# Mutations in a minibinder against pseudaminic acid cytidylyltransferase

The target was pseudaminic acid cytidylyltransferase from Gammaproteobacteria.

Target sequence: MNIAIIPARGGSKRIPGKNIKSFCGKPMLAYSIESALASGVIDEVVVSTDDEAIARVAREYGAQVPFMRPVELADDHTGTSPVVRHAIATLIERGWELDHCACIYATAPLLSASLIAEAYGLLEAASMQAPKRDYVFTAARYSFPIQRAILQTASGGVEPFDSVGITKRSQDLPPAYHDAGQLYWGHHTTWLDSRRHIFGAHSKMLVLPDHLVQDIDTPQDWVRAELLYKLLQQEAAG

Starting binder sequence: ESLAEILEEMIDLMREYDRDSNGGVDVDEYVDAMRDAASSGTRDSVHNIIKYFYYFFQFSYYFRRRR

Structure prediction before any mutation:
């Protein structure tokens, strides 16, 4: 079966309780659960949490919480891959027969069911055409060429990030991308192999429009994301 | 909530942000572009509204107090 794994820790410090805070009338986490279930390519949604209130909301919206996240994986410094790997290993130990696993962040209200399915299709196509792709993940393009970036020195002066890139026209430089922090698809065996990296040579990007990549770190970010969501729902209703 | 109501909420947020900052961009130029996009009533209309809304905040933050 294909599964989604949604890491949702209770200890967010920037927006307290943000994983279950109301976003356009539903808990933030609910959007990721519902989009995953509506994608047509995910059989079950599993939430990895250390928090019983998050677990209760997750179950209410159709996810499973078959385990609680171990305390050693619930701190501020644990990365995404160890959390996903733990979930996969635990589910296999409990007799789940896994195929592909999506990691979906709990704070991705603009991630659609169709984007989840599209990213899965890219993973399947790469597997069929060898070499096998390790991961497919969502990304956004930098609006300014990073090769022309300027660093501030410790003395308060400046230096170029790339001494060659600073001399070139922006249109003459290759595009650069960043992780959207939303969705990562891979086979369960790829996730279990800690030597395979998401940002490795055998991974592929799904490039999103910039407005679908929203970091929600402040109350203003929250309101802005809600308005974008409402507007996108108006388009879908037509 | 209608498209027109959502658009007005978006514009209100933009004007609030502009009043709370020293302003590095012309908020009215972005508002006019968004209203023009809404009037066309096409799928590109929603995309363009979103684009101008997103870039207003990005440029207001980035270019704030550059001059």

Every statement about binding was a prediction drawn from a modeled interface, so structures and outcomes alike were computed rather than measured.

## Round 1: I to F at position 6, L to M at position 13

Both mutations lay in the binder's first helix. The starting sequence, the first working design, could not be placed reliably on the target, so I6 and L13 had no assignable contacts. The variant ranked worse and was dropped. It also lacked a reliable placement, leaving the difference unexplained.

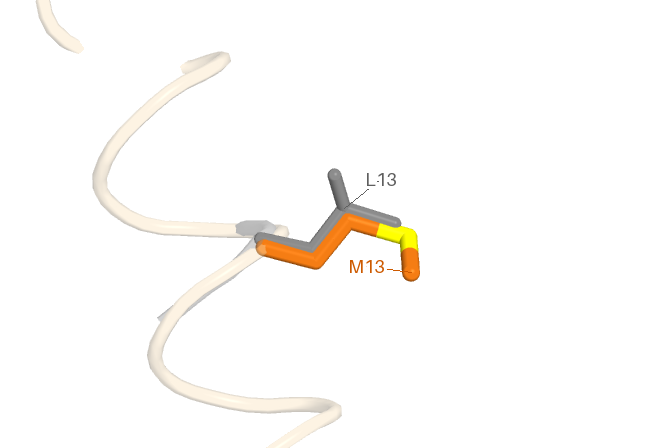
L to M at position 13, with the old binder laid onto the new pose (old side chain gray, new orange; target residues, otherwise blue, were too distant to draw). Here and below, any dashes link polar atoms that lie close in one sampled model; the text follows the consensus of the predictions, so the two can differ.

## Round 2: L to F at position 13, Y to N at position 54

Neither L13 nor Y54, in the binder's third helix, had a defined partner. The pair of mutations was predicted to be beneficial and entered the working design. F13 packed against target Q220, V223, R224 and L227, while N54 grazed target H211, Q214 and L228. A broad aromatic ring plausibly anchored the binder on this helical face, although either mutation could have contributed.

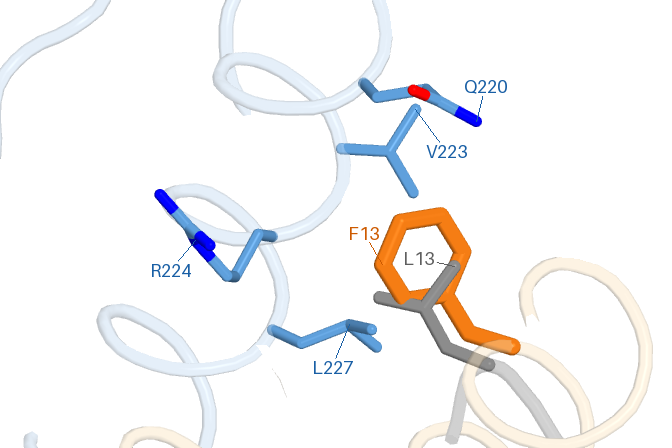
L to F at position 13, with target Q220, V223, R224 and L227.

## Round 3: E to W at position 9, F to Y at position 13

In the first helix, E9 formed a salt bridge with target K230, and F13 covered the patch around target V223. The variant came out far behind in the prediction and was discarded. No dependable binding mode remained. Tryptophan removed a charge pair and tyrosine may have buried a hydroxyl group, but their effects could not be separated.

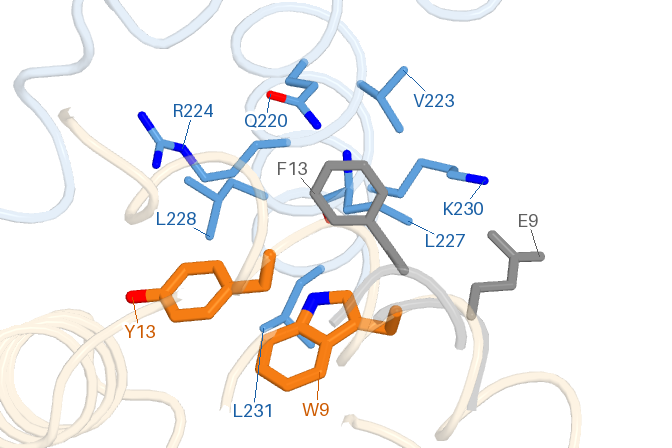
E to W at position 9 and F to Y at position 13, overlaid on the earlier pose near target V223, L227 and K230.

## Round 4: Q to K at position 58, Y to D at position 61

Q58 and Y61, in the third helix, made no consistent contact with the target. Their replacement was predicted to be helpful, and both mutations were kept. K58 lightly touched target S143, D61 brushed target R224, and binder F53 gained packing against target L227. An acid near an arginine may have improved charge complementarity, though such faint contacts explained little.

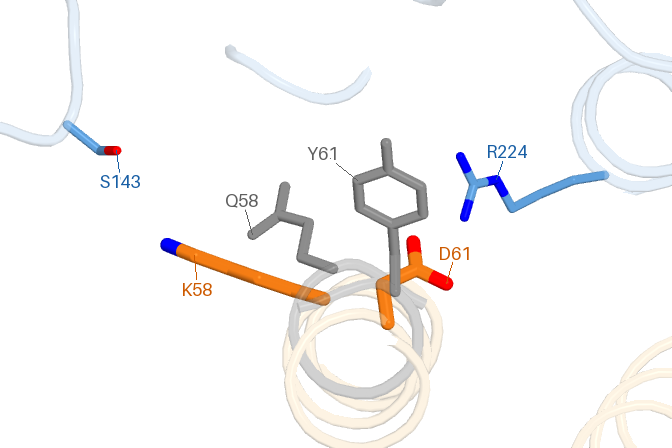
Q to K at position 58 and Y to D at position 61, with target S143 and R224.

## Round 5: I to W at position 6, I to V at position 49

I6 of the first helix rested against target K230, L231 and Q234, and I49 of the third helix met the same leucine. These mutations were predicted to be strongly deleterious and were rejected. The binder no longer had a credible placement. Tryptophan may have overfilled its space, while the shorter valine may have left a gap.

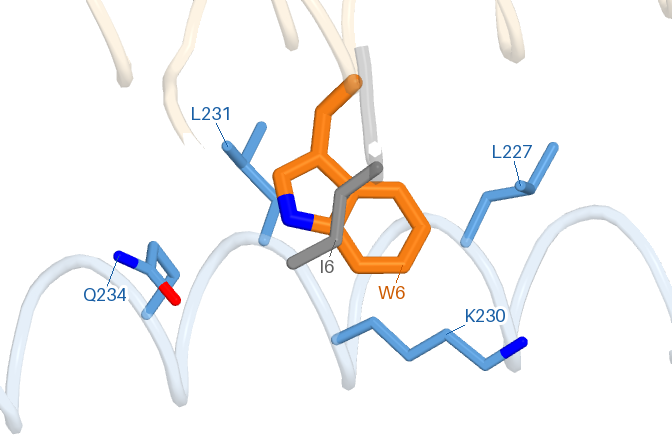
I to W at position 6, with target L227, K230, L231 and Q234.

## Round 6: S to Y at position 2, F to K at position 13

S2, in the binder's N-terminal loop, skimmed target Q234, whereas F13 lay across target Q220, V223, R224 and L227. The variant ranked far worse, leaving the working design unchanged. Its position on the target became uncertain. Lysine seemed the likelier cause, since it would replace a nonpolar ring with a positive charge beside target R224, but it was not tested alone.

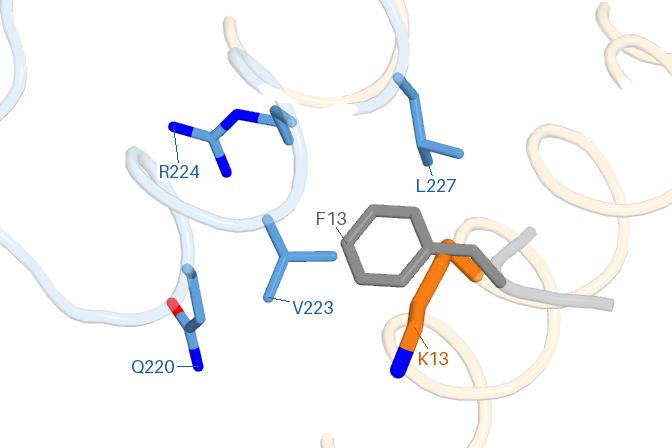
F to K at position 13, with target Q220, V223, R224 and L227.

## Round 7: S to E at position 2, K to H at position 58

Both original residues made marginal contacts, S2 with target Q234 and K58 with target S143. The change was predicted to be harmful and was not retained. E2 still grazed target Q234, H58 had no steady partner, and binder E1 lost its salt bridge to target K230. That loss, or the removal of lysine's charge, could have accounted for the result.

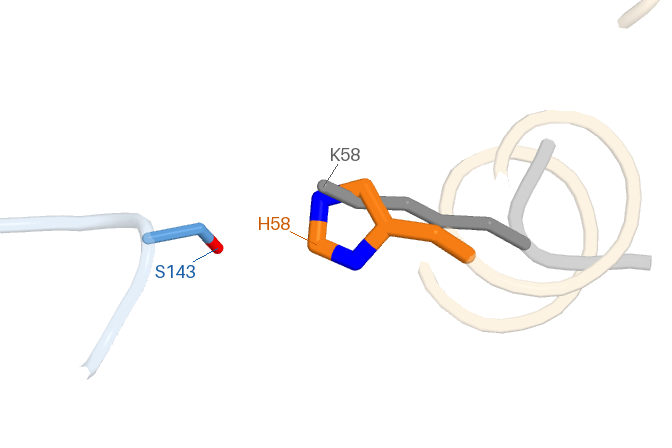
K to H at position 58, with target S143.

## Round 8: M to E at position 10, R to Y at position 43

M10 in the first helix lay against target L227 and L231, and loop residue R43 just reached target E235. Predicted to destabilize the complex severely, the mutations were set aside. The model offered no trustworthy arrangement, possibly because glutamate would have to shed water against two leucines with no compensating charge.

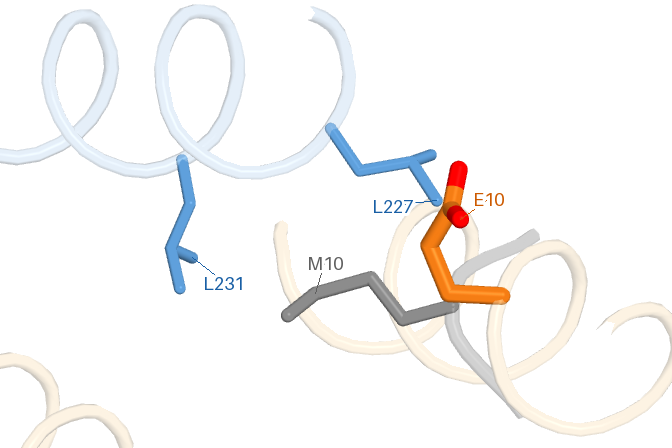
M to E at position 10, overlaid on the earlier pose beside target L227 and L231.

## Round 9: E to L at position 1, F to R at position 53

The binder's terminal E1 made a salt bridge to target K230 and a backbone hydrogen bond to target Q234. F53, in the third helix, contacted target R224, L227 and L228. This variant ranked far worse and was abandoned. It could not be docked convincingly. Arginine probably suited neither the leucines nor the like-charged R224, and leucine at position 1 could not form a salt bridge.

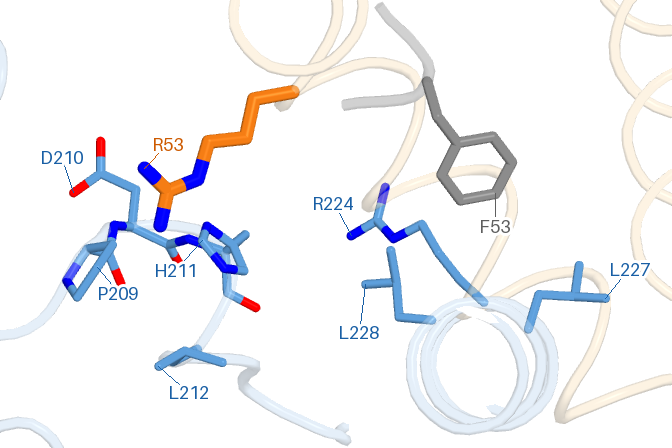
F to R at position 53, overlaid on the earlier pose near target H211, R224, L227 and L228.

## Round 10: E to H at position 1, F to M at position 57

E1 engaged target K230 and Q234, while F57 in the third helix leaned on target R224. The pair came out behind in the prediction and was dropped. H1 kept the backbone hydrogen bond but not the salt bridge, and M57 still met R224. Binder F53 also lost its packing on target L227, so both charge and fit may have suffered.

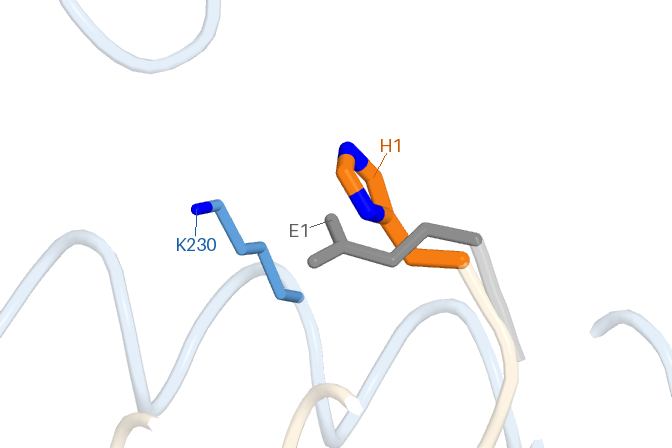
E to H at position 1, with target K230.

## Round 11: E to M at position 9, R to N at position 43

Binder E9 paired with target K230, and R43 lay at the edge of target E235. The mutations were predicted to be neutral, and the working design stood. M9 packed against target L227, and N43 kept the faint contact. Binder E1 gained packing on K230, while F53 lost it on L227. New nonpolar contact may have offset the missing salt bridge, suggesting that losing this charge alone did not explain round 3.

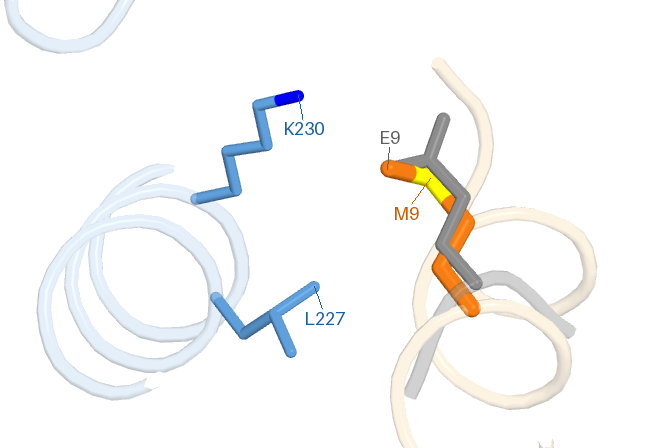
E to M at position 9, with target L227 and K230.

## Round 12: M to A at position 10, K to L at position 51, Y to L at position 52

M10 contacted target L227 and L231, whereas K51 and Y52 in the third helix had no lasting target contacts. The triple mutation was predicted to stabilize the complex greatly and gave the new working design.

A10 only grazed target L227, L51 brushed target H211, and L52 stayed off the interface. Elsewhere, binder L3 and V46 gained packing on target Q234 and binder I50 on target E235, while V46 left target L231. A small, uncharged alanine may have let the helices settle differently without the burial cost of glutamate. The helix-favoring leucines could also have contributed.

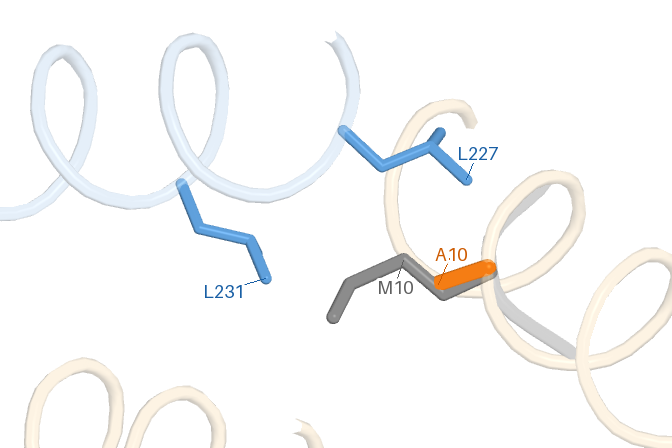
M to A at position 10, with target L227 and L231.

## Round 13: E to Q at position 1, Y to I at position 17, F to E at position 57

E1 held target K230 and Q234, Y17 of the first helix met target Q220, and F57 covered target R224. The variant ranked worse and was not adopted. Q1 kept the backbone bond but reduced the salt bridge to a hydrogen bond, and I17 preserved the packing. E57 packed and paired with R224, while binder D61 lost its own salt bridge to that residue. The new charge pair thus appeared merely to displace an existing one.

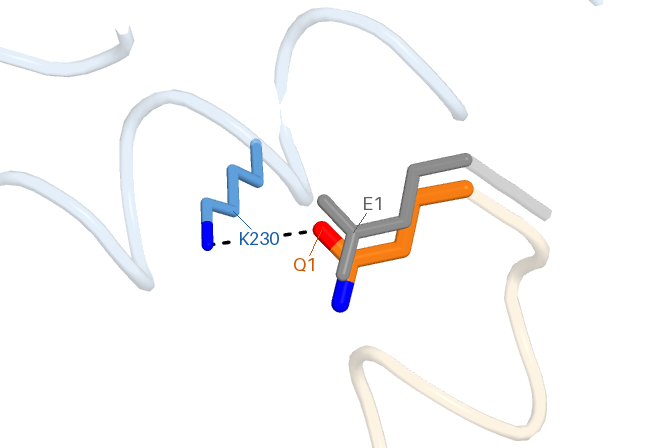
E to Q at position 1, with target K230.

## Round 14: V to I at position 46, F to L at position 57

Along the third helix, V46 sat against target Q234 and E235, and F57 against target R224. The mutations were predicted to be harmless but brought no gain and were not kept. Both new residues retained these contacts, although binder F53 lost its packing on R224. Each site seemed to tolerate another nonpolar side chain.

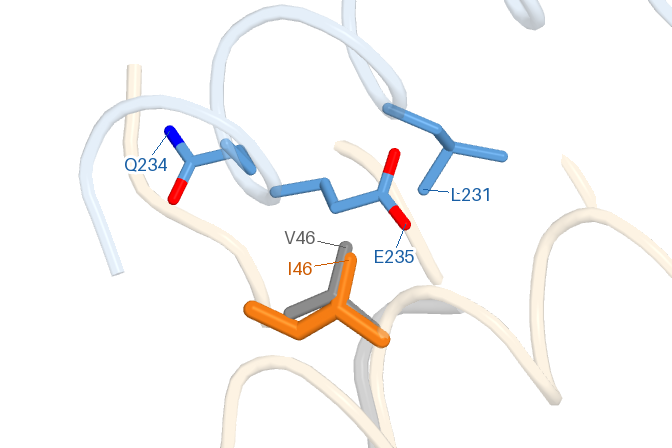
V to I at position 46, with target L231, Q234 and E235.

## Round 15: H to R at position 47, F to L at position 57

H47 in the third helix packed against target E235 and hydrogen-bonded to it, while F57 adjoined target R224. This combination was predicted to be deleterious and was rejected. R47 kept the packing and formed a salt bridge, L57 still met R224, and binder F53 again lost that contact. Because L57 had been tolerated in round 14, arginine was the likelier cause, perhaps through the cost of ordering and desolvating its long side chain.

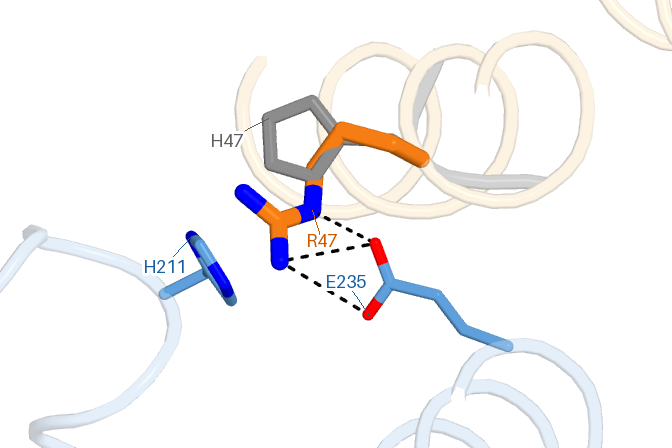
H to R at position 47, with target H211 and E235.

## Round 16: V to I at position 46, R to N at position 66

V46 contacted target Q234 and E235, and R66, at the end of the third helix, had no regular partner. The variant ranked about level with the working design, which was retained. I46 kept both contacts, N66 made none, and binder R43 gained a hydrogen bond to the backbone of target A236. The extra carbon at position 46 again seemed to matter little.

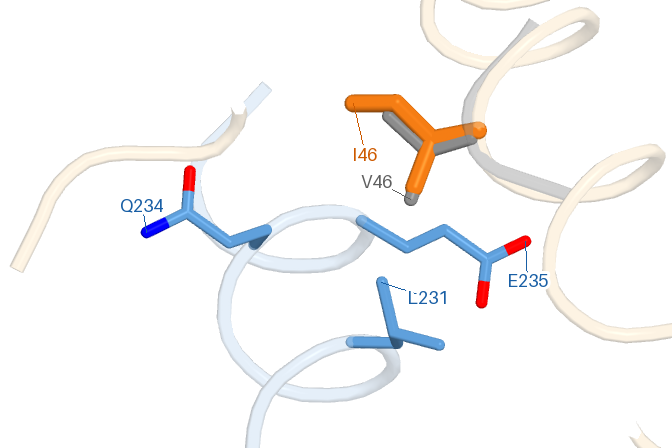
V to I at position 46, beside target L231, Q234 and E235.

## The final design and what the target favored

The best design came from round 12 and included the mutations of rounds 2 and 4. It ranked far better than the start, and its interface was predicted with confidence.

Final binder sequence: ESLAEILEEAIDFMREYDRDSNGGVDVDEYVDAMRDAASSGTRDSVHNIILLFNYFFKFSDYFRRRR

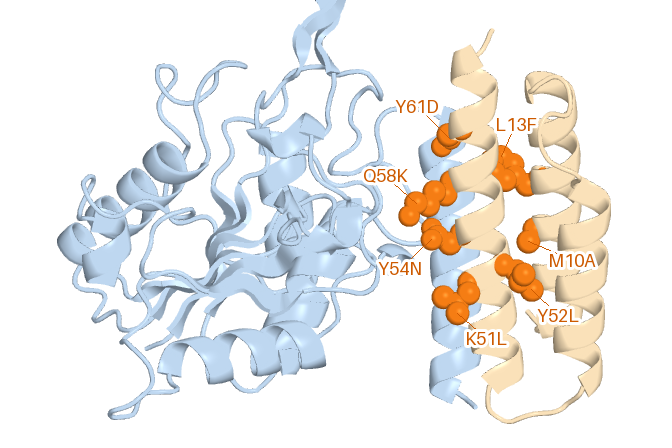
The final complex, with the target pale blue, the binder pale orange and side chains differing from the start as orange spheres.

The predictions favored nonpolar coverage of the target's helical surface from Q220 to E235. Binder F13 and F53 supplied aromatic rings around target R224 and L227, and binder I6, I49 and I50 surrounded target L231. Binder L3, Y17, V46 and F57 extended this surface, with similar nonpolar residues tolerated at positions 46 and 57. Alanine at position 10 was favored in combination with leucines at 51 and 52.

Polar residues bordered this core. Binder E1 and E9 paired with target K230, D61 with target R224, and K58 with target D210. Binder H47 hydrogen-bonded to target E235, and N54 to target D210 and Q214. Every variant that lost the E1 salt bridge ranked worse, whereas E9 appeared replaceable by methionine.

Although mutations were always tested in combination, the predictions argued against charge at positions 10, 13 and 53, tryptophan at 6 or 9, and possibly tyrosine at 13. New salt bridges that displaced existing polar contacts brought no predicted benefit.